User: The target is a bacterial BFN domain-containing protein.

Target sequence: MRILGLIFDPNLNTTVVVLLDPERERVLPIWIGPMEGNAIAIGMEKVATPRPMTHDLMKNFLEQFHVTVSKVVVTDLTDDTFYASVYLGVDGKELALDARPSDAIALAVRMEAPIYCAERVMEAAAELGLLKQRSDFSESEDMKRWLENLNPDDFGKYKM

Starting minibinder: QHFFFFFFFFLNLDKFSSVDDFIKYLKELFEENGVDDFIFEQVEKILKKYENSKNKSKFYIYIFIFALQVVVKSNLKKERQ

Backbone model:
């Protein structure tokens, strides 16, 4: 997956990180806090800060102990909460750490590690009505029906 | 078309003073990525229909995610040709 971008809404105090799965031709929105969104944005643009931010310190710590980040995975979506894992390489062994998706993504950007998403997360997001599209030519009519049936009052149901 | 494969976007919803500003942004996005005018017209109709909705900001987020999905499908289809 790739980070496609960030949507900031200061009025709702929310940020959406948008991931792209090019194989499925699908986007995955993940609602995060605004500070978490800023941490991702700073890492993506390589903005210099006067002091190391938390995720920069994490990177420096891992590098000092010769720990690699092989990948991050968005592993689960349960009770409207996304879960992630950071995969570490230590002395030829692989360790998985539980992490918030925002922290895993912020670290992945700094470590230049690949971002993956488990199929069950994509299926659960589709069932929650976040985005119910699979890419192919026949689904354009389904998109029109979905768009025609949009109701702004339904958008209050899905929170991080 | 190069917007999604060569750039990361940053979109602050505060920049849209009105629904018309958001519609203009989406129109430019669709034109730059070769999206069918019919799809834009459907998006415009829905945005105008709910222009006074109390959940406007959340609505803009979902519409923008839909627009990104459309643009991604258009761009990946071109890449495979």

Every verdict on binding comes from a computed rating of the interface, and the structures too are predicted rather than measured.

What does the binder replacement S57R do in the first round?

Expert: S57R scores above the starting design and becomes the current lead. The serine, in helix 3, touches only the target's L12. Arginine keeps that contact, reaches N11 and forms a salt bridge with D9. Pairing with this acidic residue probably explains the gain, which comes even as binder I61 loses contact with target V16 and W31.

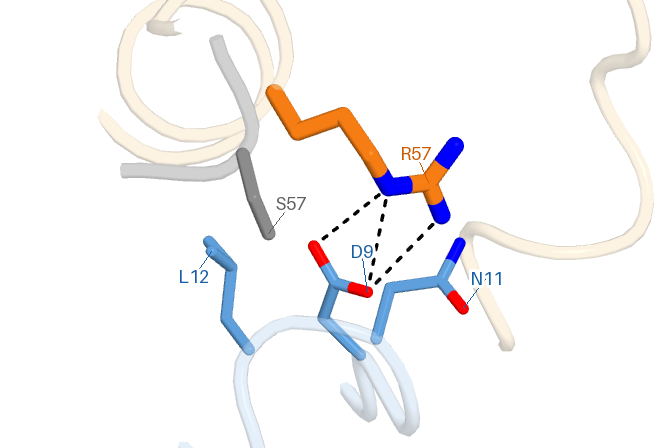
S57R is shown with the old side chain in gray, the new one in orange, and target D9, N11 and L12 in blue. Only one of the repeated predictions is pictured each time, with dashes for its possible hydrogen bonds; only those that persist from model to model count as bonds in the text.

User: What about V43L in helix 2?

Expert: It scores about level with the current lead, so valine stays. Valine only grazes the target's L147, while the longer leucine rests against it. Binder Q42 loses its contact with target K144, which may offset the added packing.

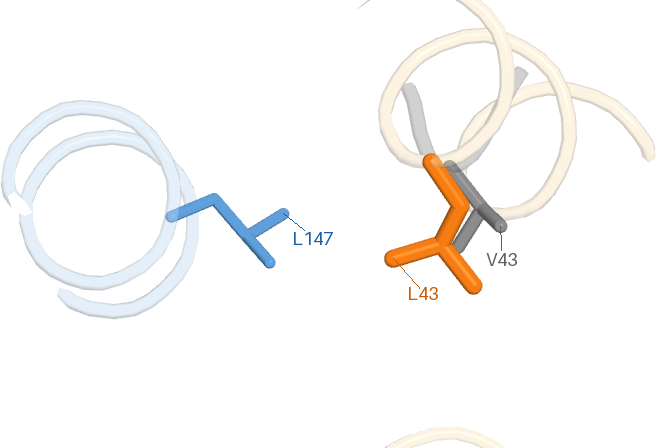
V43L is shown beside target L147.

User: How does D14E fare?

Expert: The prediction is essentially unchanged, and D14 remains. This loop aspartate touches the target's P10 and hydrogen-bonds to N11, but lies near the negative charge of D9. Glutamate keeps only the P10 contact, so reduced repulsion and the lost hydrogen bond may cancel out.

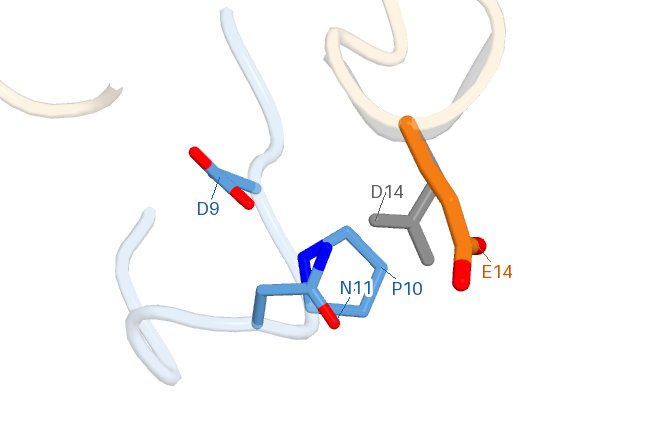
D14E appears with target D9, P10 and N11.

User: And N55K?

Expert: N55K comes out behind in the prediction and is dropped. The loop asparagine lies against the target's P152, whereas lysine leaves it to form a salt bridge with D153. Binder N12 also loses target P10. The new charge pair apparently cannot repay the lost packing.

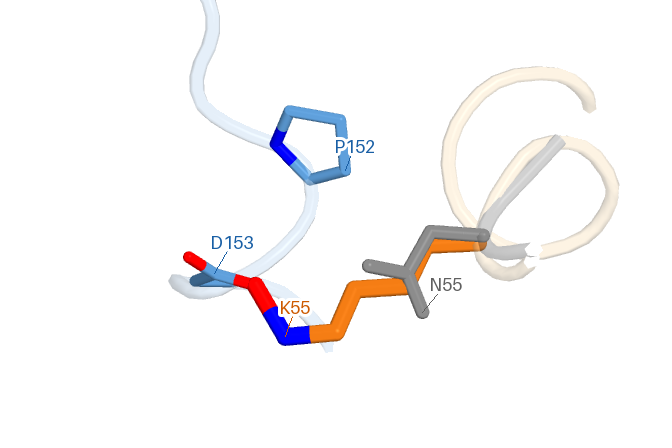
N55K is drawn near target P152 and D153.

User: What happens with K58F in helix 3?

Expert: It scores below the current lead, so lysine stays. Both side chains meet the target's L12 and F155, but phenylalanine loses P152, as does the neighboring binder F59. As in the previous round, giving up contact with that proline may be the cost.

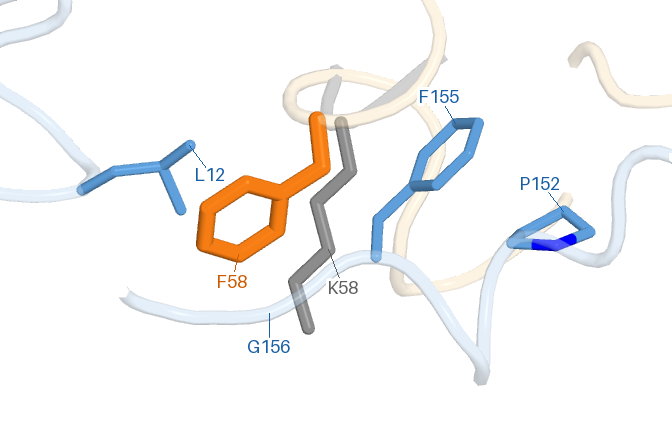
K58F is shown among target L12, P152, F155 and G156.

User: What does L11I do in the binder's strand?

Expert: It roughly ties with the current lead and is not kept. Either residue makes backbone hydrogen bonds to the target's L6 and F8. Isoleucine, whose branched shape suits strands, adds packing against target I7, but without a predicted benefit.

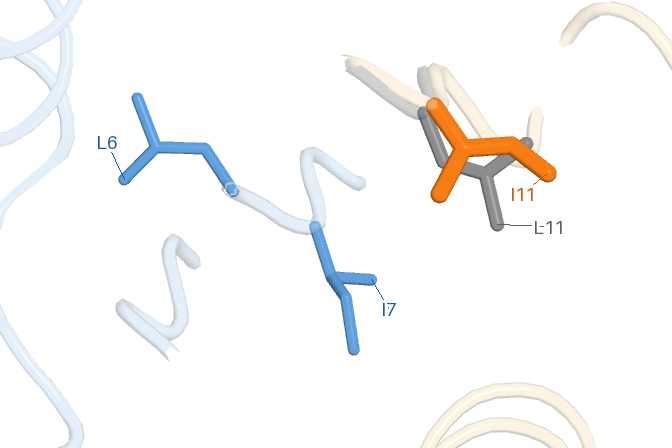
L11I appears beside target L6 and I7.

User: How about R57N?

Expert: R57N scores far below the current lead, and arginine is retained. Asparagine still touches the target's D9 and L12, but loses N11 and trades the D9 salt bridge for a hydrogen bond. Binder F38 and Q42 also lose target M143 and K144, respectively. Since serine and asparagine both trail arginine, length and positive charge seem to matter here.

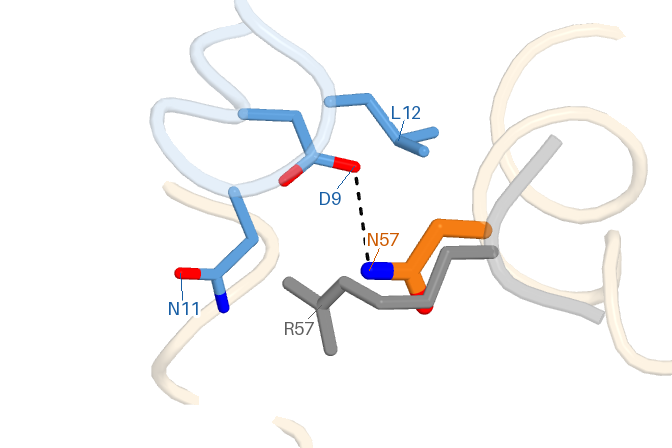
R57N is drawn with target D9, N11 and L12.

User: What comes of F59W in helix 3?

Expert: The two designs come out about even, so F59 stays. Phenylalanine lies against the target's L150 and P152, while the bulkier tryptophan keeps only P152. Holding that proline may be enough at this position.

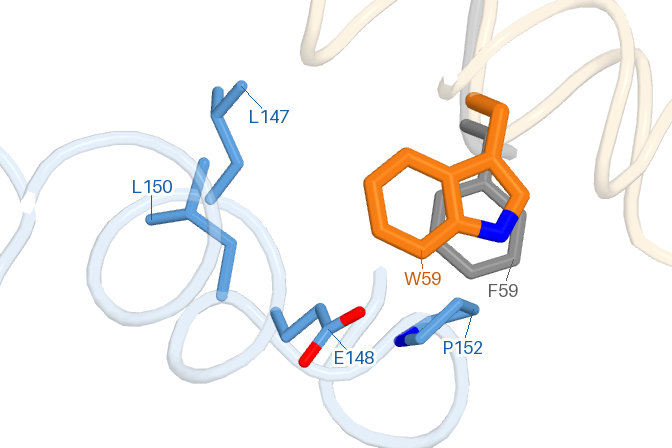
F59W is shown near target L147, E148, L150 and P152.

User: And the binder replacement F8L?

Expert: It makes little difference to the prediction and is set aside. The loop phenylalanine spreads across the target's I3, L4, G5, L6 and M44, whereas leucine reaches only M44. The contacts do not explain why so much packing is dispensable.

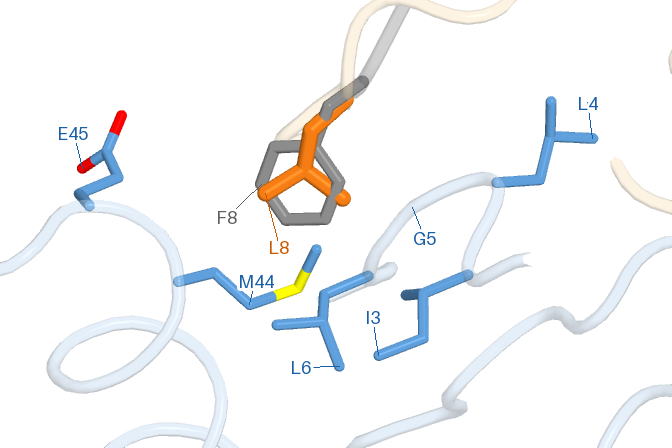
Binder F8L appears with target I3 through L6, M44 and E45.

User: How does F9Y turn out?

Expert: F9Y comes out behind in the prediction, so phenylalanine remains. From the binder's strand, F9 nestles against the target's L4, G5, L6, I7 and V18. Tyrosine preserves the backbone hydrogen bonds to L4 and L6, but its packing shrinks to L4. Its hydroxyl is probably a poor fit for this nonpolar patch.

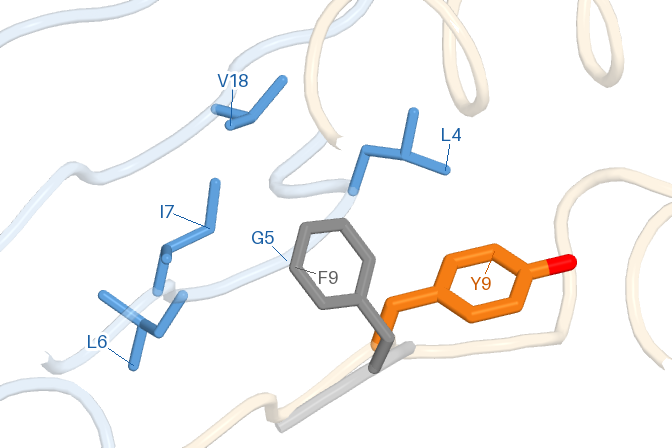
F9Y is drawn against target L4 through I7 and V18.

User: What about L76F in helix 3?

Expert: This replacement scores above the current lead and is carried forward with S57R. Leucine touches only the target's E25, while phenylalanine also reaches L20 and P22. The larger ring plausibly helps by covering more nonpolar surface. Elsewhere, binder Y62 gains contact with target L130.

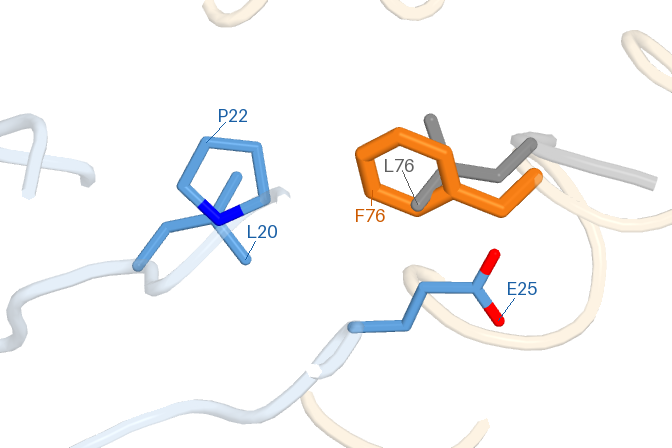
L76F is shown with target L20, P22 and E25.

User: What does F6Y change?

Expert: It scores about the same as the current lead and is not adopted. The loop phenylalanine rests on the target's L20, while tyrosine merely brushes R2. That suggests this position's contact with L20 contributes little.

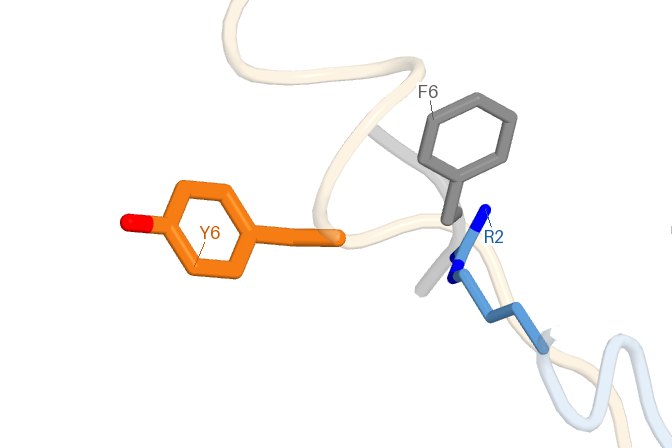
F6Y appears near target R2, with the old binder laid onto the new pose.

User: How does F10Q fare in the strand?

Expert: F10Q comes out ahead in the prediction and joins the current lead. Phenylalanine contacts the target's L6, F8, A41 and E45, while glutamine keeps only F8. Elsewhere, binder Y62 gains a hydrogen bond to the backbone of target D154. That may contribute, but the local contacts do not explain the improvement.

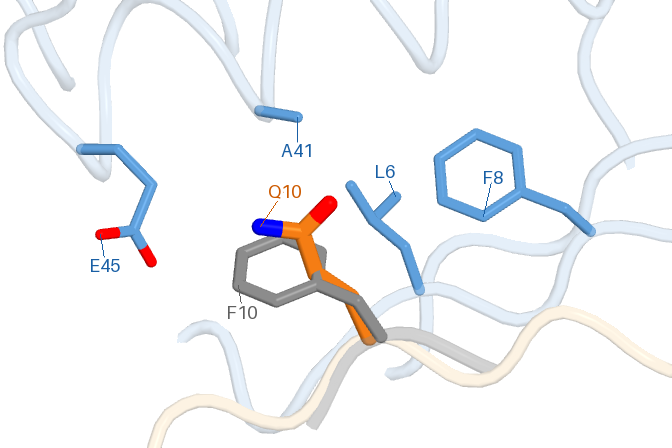
F10Q is drawn with target L6, F8, A41 and E45.

User: And N55P?

Expert: It scores far below the current lead and is discarded. Asparagine sits against the target's P152, but the proline variant cannot be placed reliably, so its contacts are unknown. Proline restricts the backbone and lacks an amide hydrogen, which may distort this loop.

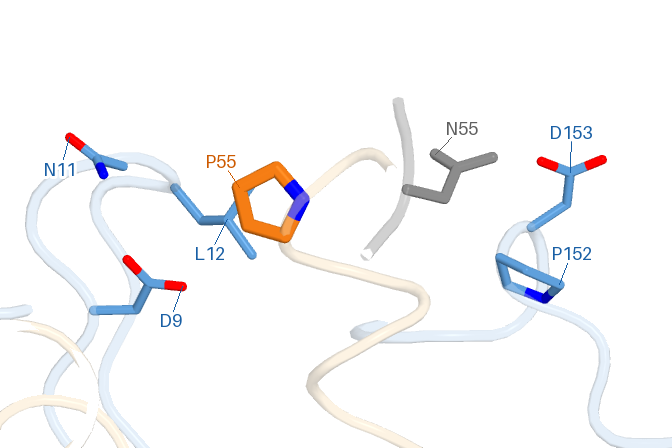
N55P is laid onto the earlier design's pose, near target D9, N11, L12, P152 and D153.

User: What happens with Y62Q in helix 3?

Expert: The result is close to a tie, and Y62 stays. Tyrosine touches the target's W31 and F155 and hydrogen-bonds to the backbone of D154. Glutamine retains only F155, which casts doubt on that hydrogen bond as the reason for the F10Q gain.

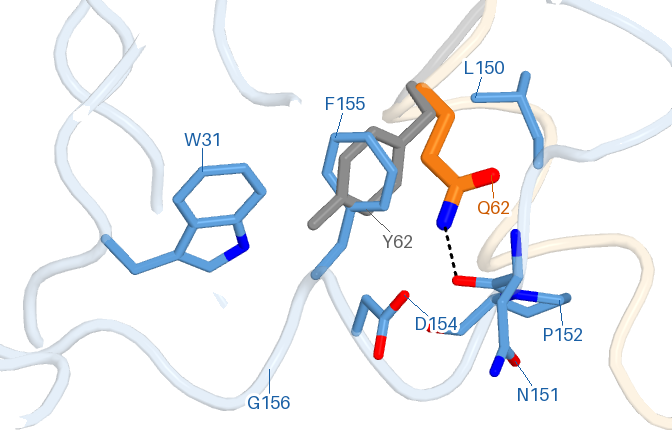
Y62Q is shown with target residues including W31, D154 and F155.

User: What does L11I do on the current lead as it now stands?

Expert: Again it scores about level, and leucine remains. Isoleucine preserves the backbone bonds to the target's L6 and F8 and adds contact with I7. Strand pairing seems to matter more than the choice between these side chains.

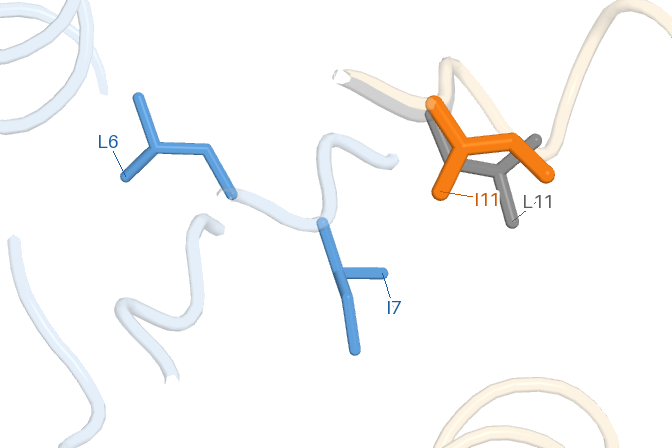
L11I is drawn beside target L6 and I7.

User: Which design is best overall, and what does this target want from a binder?

Expert: The best design carries S57R, L76F and F10Q. It scores far above the start, and its interface is predicted with confidence.

Final sequence: QHFFFFFFFQLNLDKFSSVDDFIKYLKELFEENGVDDFIFEQVEKILKKYENSKNKRKFYIYIFIFALQVVVKSNFKKERQ

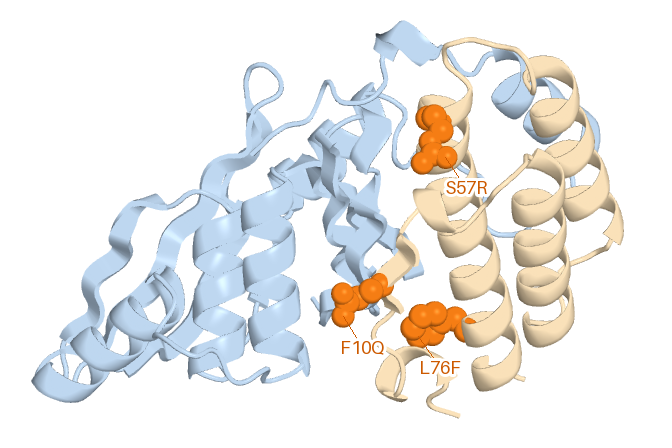
The final complex shows the target in pale blue and the binder in pale orange, with the side chains changed by F10Q, S57R and L76F as orange spheres.

The predictions favor a binder whose backbone, at F9, L11 and L13, pairs with the target's strand at L4, L6 and F8. Binder position 9 suits a nonpolar ring, while position 10 does better with glutamine than phenylalanine.

In helix 3, they favor a long, positive side chain at 57 for target D9 and an aromatic ring at 76 near target P22. Between these, binder I65 and F66 cover nonpolar target residues including W31 and W146, and binder K73, along with R80 farther on, forms a salt bridge with target E25, though no round tests those positions.

The predictions also favor keeping binder N55 against target P152, and lysine at 58. They disfavor lysine or proline at 55, a short neutral residue at 57, phenylalanine at 58 and tyrosine at 9. Extra packing alone, as at binder positions 11 and 43, does not assure stronger predicted binding.